# Editing a minibinder against chorismate mutase

The target is chorismate mutase from Pseudomonadota: MKIDCNVPKTARLACALLLAAACALPAHAEEGALAPLIRHLADRLVTADQVALSKWDSGQPVYDAAREAQVIANVSGEAPAYGLAPVDVGSVFADQIEANKEVQYALLNDWRRAGAAPQAQRQSLRDVIRPRLDGLQKSILQALRDAAPARGRADCPVQVAKEVERVTREQSLDTLHRIALDRATARLCVAH

The starting binder is: MTVEEFFEKVHELAQRNPGYKPEIYEDAMELSDKAYEELPFDKPDEALDKILESLTEKYDRLR

Backbone model:
């Protein structure tokens, strides 16, 4: 009691801040391992909006079997350079492609029911979107390598669900994109 | 149902069967991709109804 009377408020605030920072660091480190990966997956997912606009304008189908197979072959071929199994990377990227298609189908159906797509500025699929996807492929492979310990933990499914919720709030994803991000992350955990 | 409706129903199935979430999505993808590679985005197809019925029977039985 006597010590509290002589301690300035600024000293108590400084001590509280230091203790809070120390307690938070371990939790942020674990969330950090999955957080970059899931953030990159969300960034890849939101490209679907511009892809859908391009396909609305062109009338091309959502499904592109040859391109989807090429993406899987390319990323599976790169996987060993990151210490990753080709089949595992192929499965994760198949989930990316599927989630991206889910958003495209839903948006195109919404716009058909509305009679029009949004007036948003279109980005070129060839010159803007596909190069962005190529950069994200490298970032996701790096994040999969960095997340390998977290992917193998028993609590991985719980941690993935928590990070999906966090990224959804941080990026203000609507219900469609939140559901698709859950689809995109379906096979991030290594099966036992 | 449409492809959009199919994805929504598969998501609901996965949510009520969380222990089989990866398997549910893998099965749904394998069964639907080849069937719909040429389908317009807005057309319903009874094949999706049958696929969902099969997935529902398989995984809800395990609960």
């Amino acid at each position: 009691m006597k010590i509290d009377c002589n301690v300035p408020k600024t000293a108590r605030l400084a001590c509280a801040l230091l203790l809070a920072a120390a307690c938070a660091l371990p939790a942020h480190a674990e969330e950090g391992a999955l957080a970059p990966l899931i953030r990159h997956l969300a960034d890849r997912l939101v490209t679907a909006d511009q892809v859908a606009l391009s396909k609305w304008d062109s009338g091309q189908p959502v499904y592109d079997a040859a391109r989807e197979a090429q993406v899987i072959a390319n990323v599976s071929g790169e996987a060993p350079a990151y210490g990753l199994a080709p089949v595992d990377v192929g499965s994760v990227f198949a989930d990316q492609i599927e989630a991206n298609k889910e958003v495209q189908y839903a948006l195109l159906n919404d716009w058909r029911r509305a009679g029009a797509a949004p007036q948003a500025q279109r980005q070129s699929l060839r010159d803007v979107i596909r190069p962005r996807l190529d950069g994200l492929q490298k970032s996701i492979l790096q994040a999969l390598r960095d997340a390998a310990p977290a992917r193998g933990r028993a609590d991985c499914p719980v941690q993935v669900a928590k990070e999906v919720e966090r990224v959804t709030r941080e990026q203000s994803l609507d219900t469609l994109h939140r559901i698709a991000l859950d689809r995109a992350t379906a096979r991030l955990c290594v099966a036992h | 149902m449409t492809v959009e409706e199919f994805f929504e129903k598969v998501h609901e199935l996965a949510q009520r069967n969380p222990g089989y979430k990866p398997e549910i999505y893998e099965d749904a993808m394998e069964l639907s991709d080849k069937a719909y590679e040429e389908l317009p985005f807005d057309k319903p197809d009874e094949a999706l109804d049958k696929i969902l019925e099969s997935l529902t029977e398989k995984y809800d039985r395990l609960r």

All structures and effects on binding here come from computational prediction, not measurement.

## 1. E26R/D33E/F41D

Does E26R/D33E/F41D impair binding? Yes, predicted binding falls sharply. In the starting binder, Glu26 and Asp33 form salt bridges with target Arg187 and Lys101, while Phe41 rests against target Tyr105, Asn109 and Arg112. The variant cannot be placed reliably, and we cannot blame any single edit. The start remains our working design.

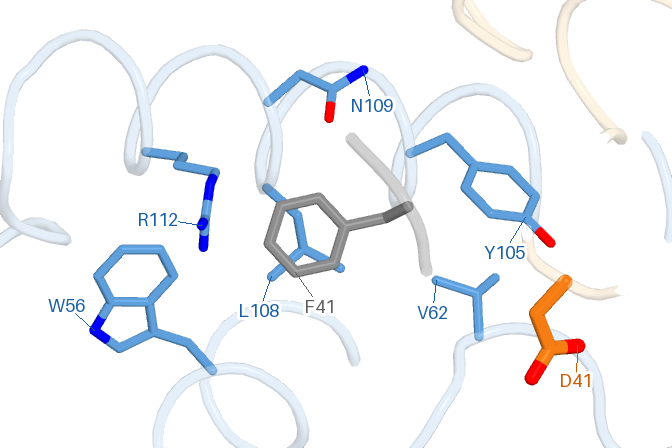
F41D, with the old side chain gray, the new one orange, and target residues including Tyr105, Asn109 and Arg112 blue. In every panel, a dashed line is a polar contact in that particular model; some don't hold up in repeat predictions, and the text doesn't count them.

## 2. P22Y

Does P22Y make the binder bind better? No, it is predicted to bind far worse. Pro22, in the binder's second helix, only grazes target Ala186 and Arg187. The tyrosine variant has no dependable pose, and such light contacts do not explain the loss.

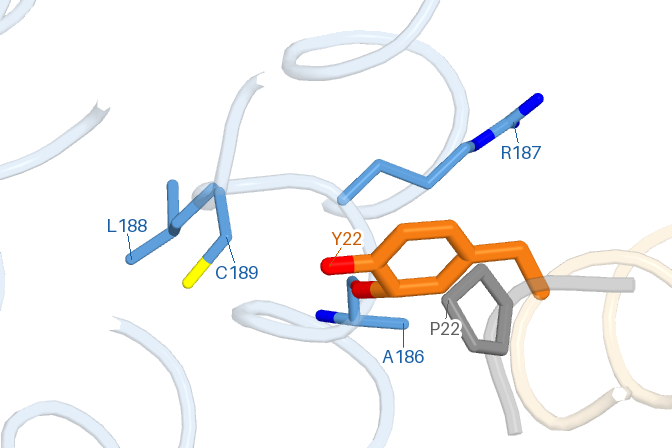
P22Y beside target Ala186 and Arg187.

## 3. T2N/V3K/H11R

True or false: T2N/V3K/H11R strengthens binding. False; modelled binding gets much weaker. Binder Thr2 brushes target Asn109, Val3 sits against Tyr105, and His11 against Ile179 and Asp182. Long, charged replacements may fit these packing sites poorly, but the variant's placement is too uncertain to tell.

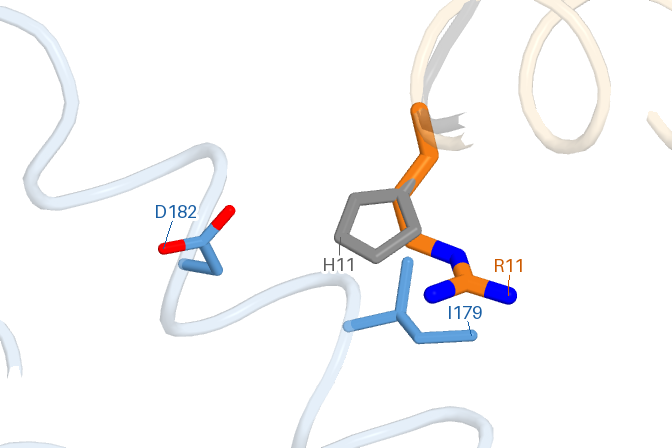
H11R beside target Ile179 and Asp182.

## 4. E37K

Does the E37K variant gain or lose affinity? It loses predicted affinity. Glutamate and lysine at this second-helix position both just skim target Tyr63. The charge reversal may matter, though the contacts show no cause.

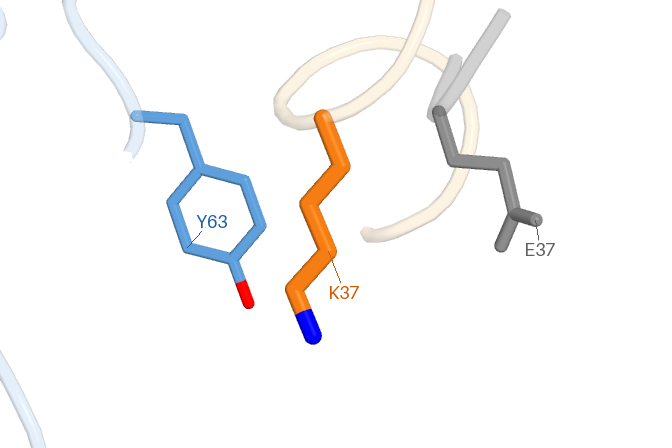
E37K near target Tyr63.

## 5. E4L/Y25I/E37S

Does E4L/Y25I/E37S harm binding? Yes, computed binding suffers badly, and no trustworthy pose emerges. Binder Glu4 pairs with target Arg113, Tyr25 lies against Arg183 and Ala186, and Glu37 lightly meets Tyr63. Losing the broad tyrosine ring could be costly, but this variant does not isolate it.

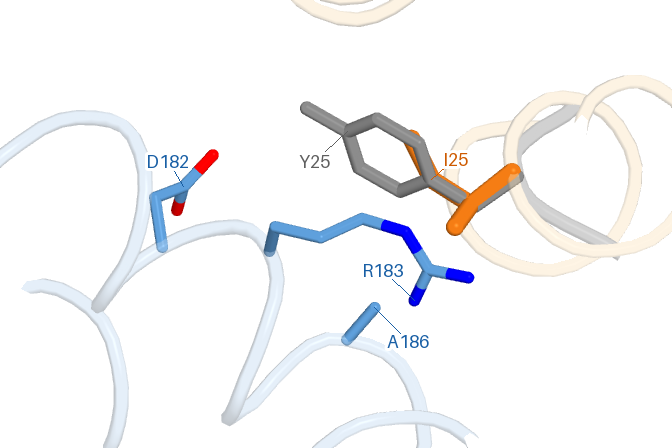
Y25I beside target Asp182, Arg183 and Ala186.

## 6. E4R

Does E4R improve binding? Yes, predicted binding rises greatly. Glu4, in the binder's first helix, bridges to target Arg113 but also sits near the negative Asp110. Arginine forms a salt bridge with Asp110 instead and leans on target Leu176, so turning repulsion into attraction probably helps.

Nearby, binder Thr2 now meets target Arg113, and Val3 gains a backbone hydrogen bond to Asn109. E4R enters the working design.

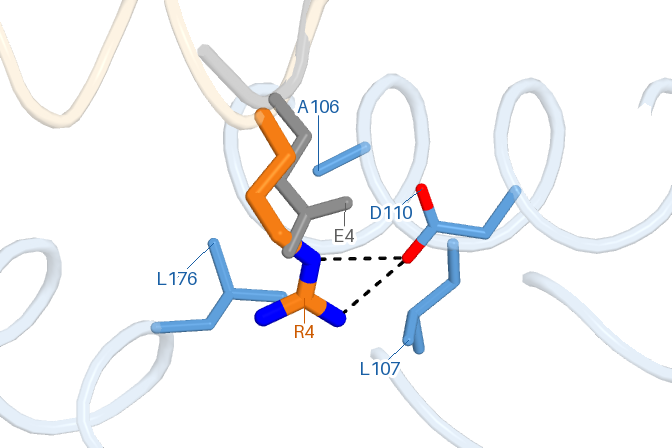
E4R beside target Asp110 and Leu176.

## 7. E8T/M29Y/Y36F

Is it true that E8T/M29Y/Y36F strengthens binding? No; modelled binding is essentially unchanged. Binder positions 8, 29 and 36 keep their respective target partners, Ile179, Glu98 and Tyr105, although binder Glu26 loses its salt bridge to Arg187. We leave these edits behind.

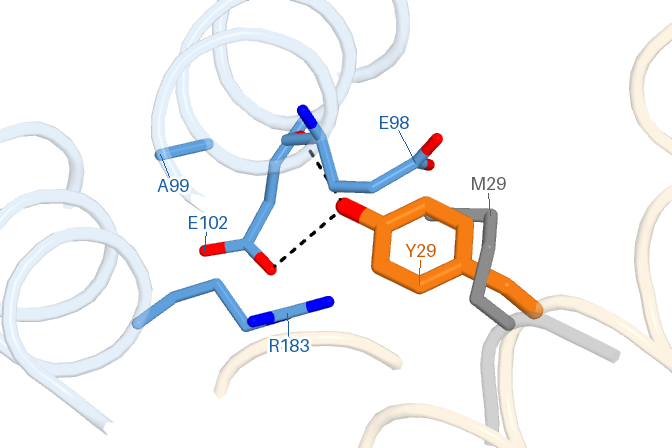
M29Y near target Glu98, Glu102 and Arg183.

## 8. D45Y

Does D45Y gain or lose affinity? Neither; expected affinity stays about the same. Asp45, in the binder's third helix, has no consistent target partner, and tyrosine only just reaches target Asn109, apparently too little to matter. Aspartate stays.

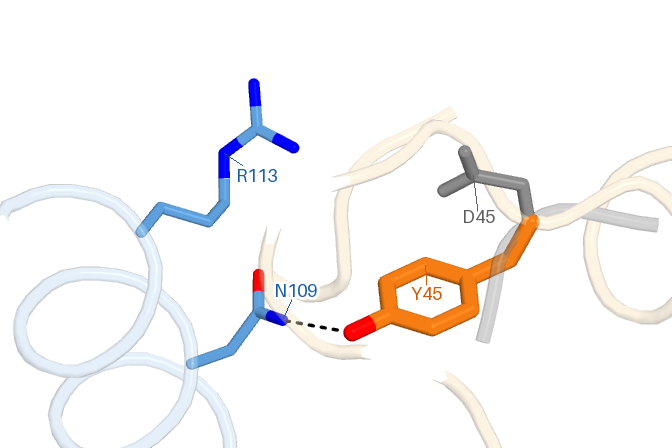
D45Y near target Asn109 and Arg113.

## 9. D33E

Does D33E impair binding? No, it improves predicted binding. In the working design, Asp33 merely grazes target Tyr63. Glutamate, one carbon longer, nestles against target Tyr63 and Tyr105, forms a salt bridge with Lys101 and hydrogen-bonds to Tyr105.

The extra reach seems to outweigh a close approach to the negative target Glu68 and lost packing between binder Met29 and target Glu98. We carry D33E forward with E4R. Notice that it was also part of variant 1: a group's result need not describe each member.

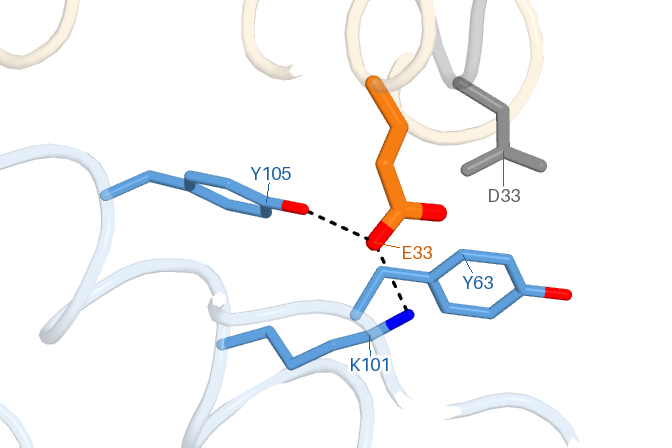
D33E among target Tyr63, Lys101 and Tyr105.

## 10. E37D

Does E37D make binding any better? No, computed binding holds roughly level. Binder Glu37 now rests against target Tyr63, and the shorter aspartate gives that up, suggesting the contact contributes little. We keep glutamate.

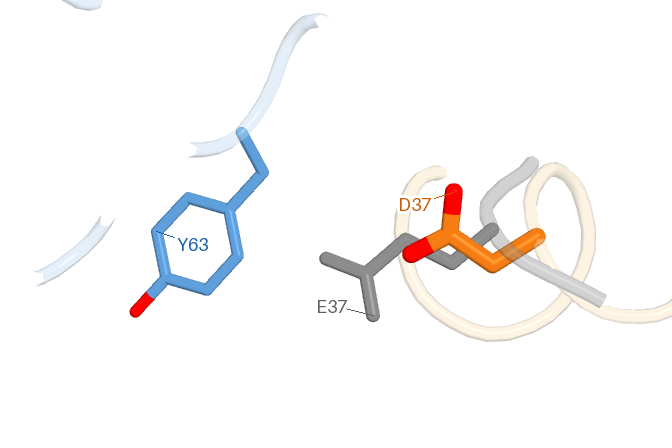
E37D near target Tyr63.

## 11. V3D/Y25W/M29H

True or false: V3D/Y25W/M29H tightens binding. False; predicted binding weakens. Binder Asp3 keeps valine's contacts with target Tyr105, Ala106 and Asn109. Trp25 retains target Arg183 but trades Ala186 for Glu102 and Ile179. Where Met29 lay against target Lys101, Glu102 and Tyr105, His29 hydrogen-bonds to Glu98 and Glu102 and touches Arg183.

Those bonds may not repay the cost of putting polar groups where nonpolar ones packed. Binder Glu33 also ends up near the like-charged target Glu98. We cannot separate these effects.

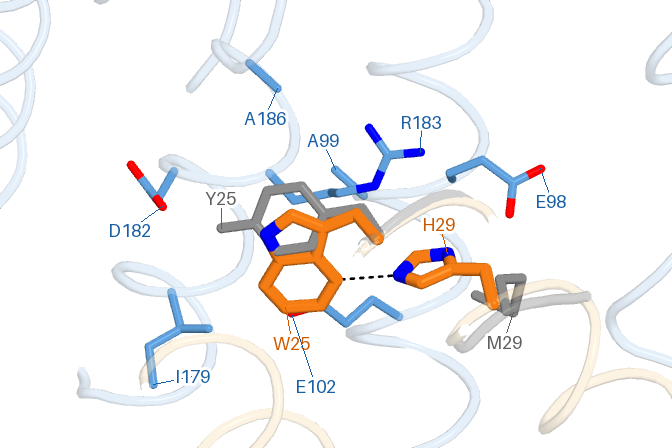
M29H and Y25W near target Glu98, Glu102, Ile179 and Arg183.

## 12. P22Y

On the present working design, does P22Y gain or lose affinity? Neither; modelled affinity hardly moves. Tyrosine lies against target Arg187 as proline does and adds a hydrogen bond, while binder Glu26 loses its salt bridge there, perhaps an even trade. Proline stays. Compare variant 2: an edit's effect can depend on the rest of the binder.

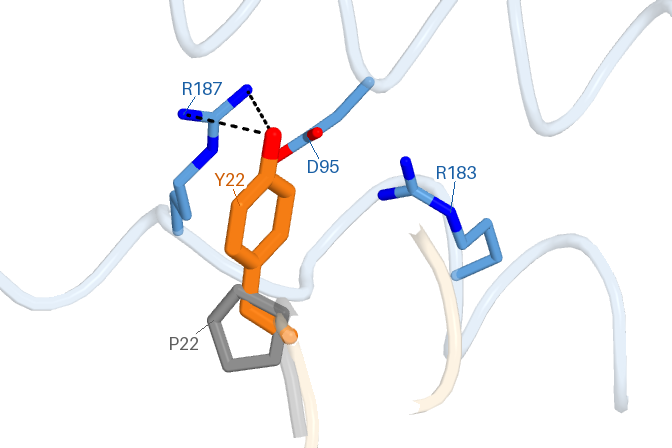
P22Y near target Asp95, Arg183 and Arg187.

## 13. R4W/M29H/Y36M

Does R4W/M29H/Y36M impair binding? Yes, predicted binding drops steeply, leaving no reliable pose. Tryptophan cannot replace binder Arg4's salt bridge to target Asp110. That is a plausible cause, but binder Met29 and Tyr36, both against target Tyr105, change too.

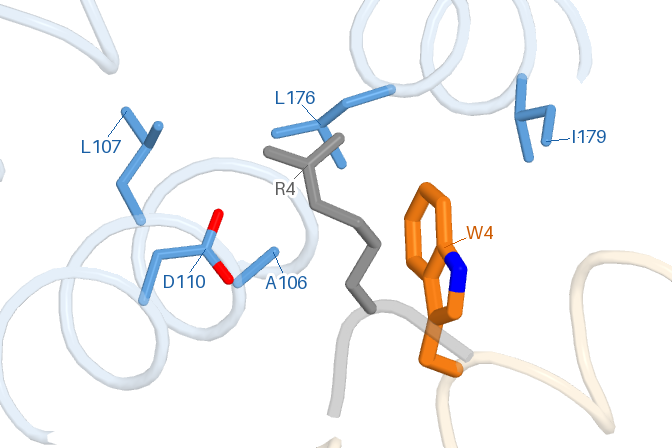
R4W beside target Asp110, Leu176 and Ile179.

## 14. E37Q

Does E37Q help the binder bind? No, expected binding is about the same. Neutral glutamine only brushes target Tyr63, where glutamate sat more closely. The negative charge seems dispensable here, but the working design keeps Glu37.

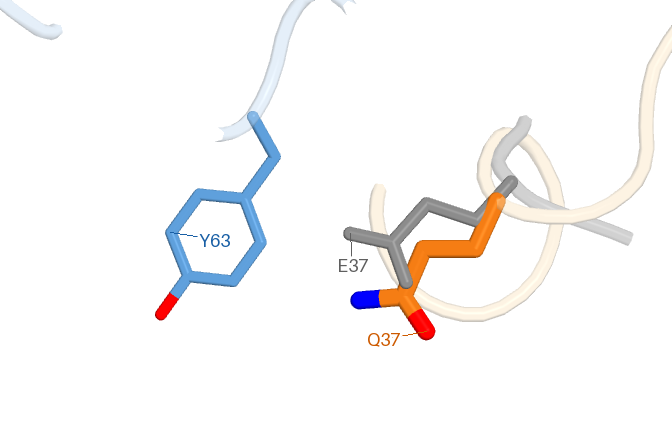
E37Q near target Tyr63.

## 15. F7K

True or false: F7K strengthens binding. False; computed binding is far weaker. Phe7, in the binder's first helix, presses against target Glu102. Lysine might look like a natural partner for that acid, yet the variant finds no convincing pose. The ring's nonpolar bulk may matter more than a possible charge pair.

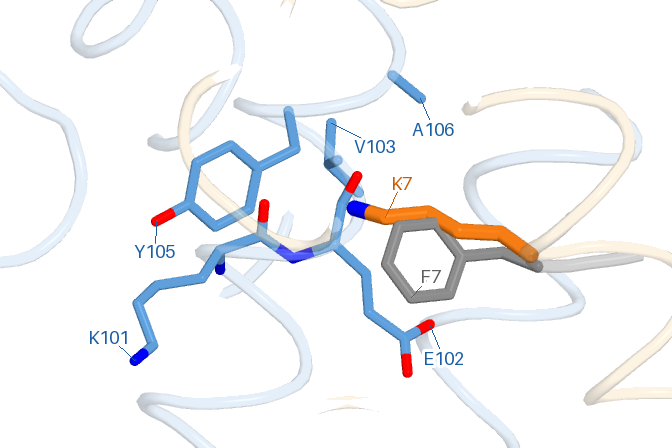
F7K near target Lys101, Glu102 and Tyr105.

## 16. F7H

Does the F7H variant gain or lose affinity? It loses a great deal of predicted affinity, and its placement is uncertain. Histidine keeps a ring at the position facing target Glu102, but a smaller, more polar one. Together with lysine, it suggests a need for a large hydrophobic side chain.

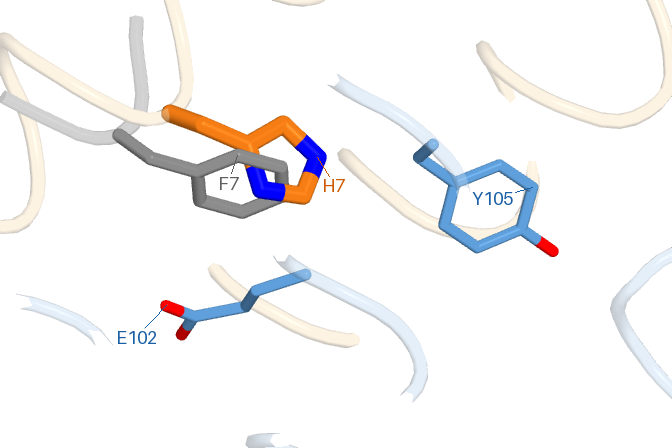
F7H beside target Glu102 and Tyr105.

## 17. E30R/Y36I/P44L

Does E30R/Y36I/P44L impair binding? No, modelled binding improves. Binder position 30 has no lasting target contact before or after, Ile36 meets target Tyr105 as tyrosine did, and Leu44 gains a faint touch on Asn109. Binder Phe41 also picks up target Arg113. These small shifts single out no cause, and all three edits join the working design.

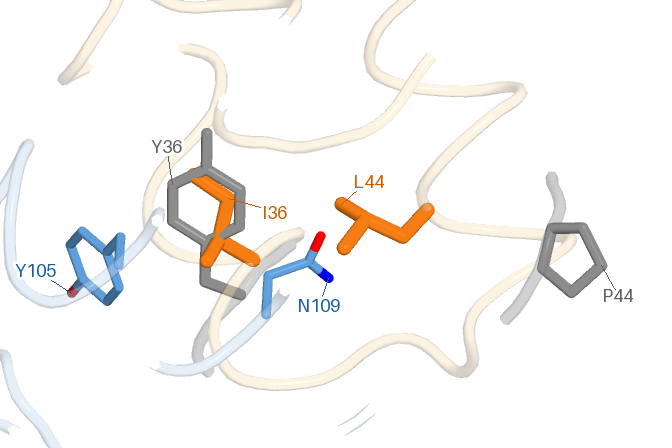
Y36I and P44L near target Tyr105 and Asn109.

## What this target wants from a binder

The best design overall carries E4R/E30R/D33E/Y36I/P44L and is predicted to bind far better than the start, with a confidently modelled interface.

Its sequence is: MTVREFFEKVHELAQRNPGYKPEIYEDAMRLSEKAIEELPFDKLDEALDKILESLTEKYDRLR

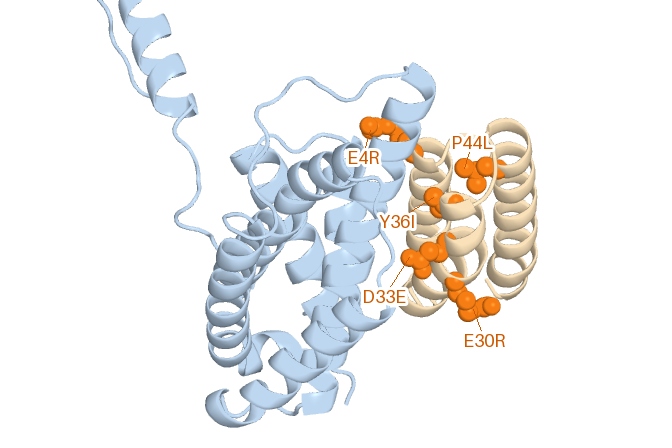
The final complex, with the target pale blue, the binder pale orange and the side chains that differ from the start as orange spheres.

On the binder's first helix, the predictions favor arginine at position 4, facing target Asp110 and Leu176, and phenylalanine at 7, against Glu102. On the second, they favor glutamate at 33, long enough to reach target Lys101 and Tyr105.

Target Tyr105 is a hub, also met by binder Val3, Met29, Ile36 and Glu37. Binder His11, Tyr25 and Phe41 extend the interface to target Asp182, Arg183 and Arg112, respectively. Keeping Val3, His11, Tyr25 and Phe41 looks prudent, though each was replaced only alongside other edits.

The predictions tolerate aspartate or glutamine at binder position 37, and sometimes the loss of Glu26's salt bridge. They argue against lysine at 37, lysine or histidine at 7, and a negative charge at 4 beside target Asp110.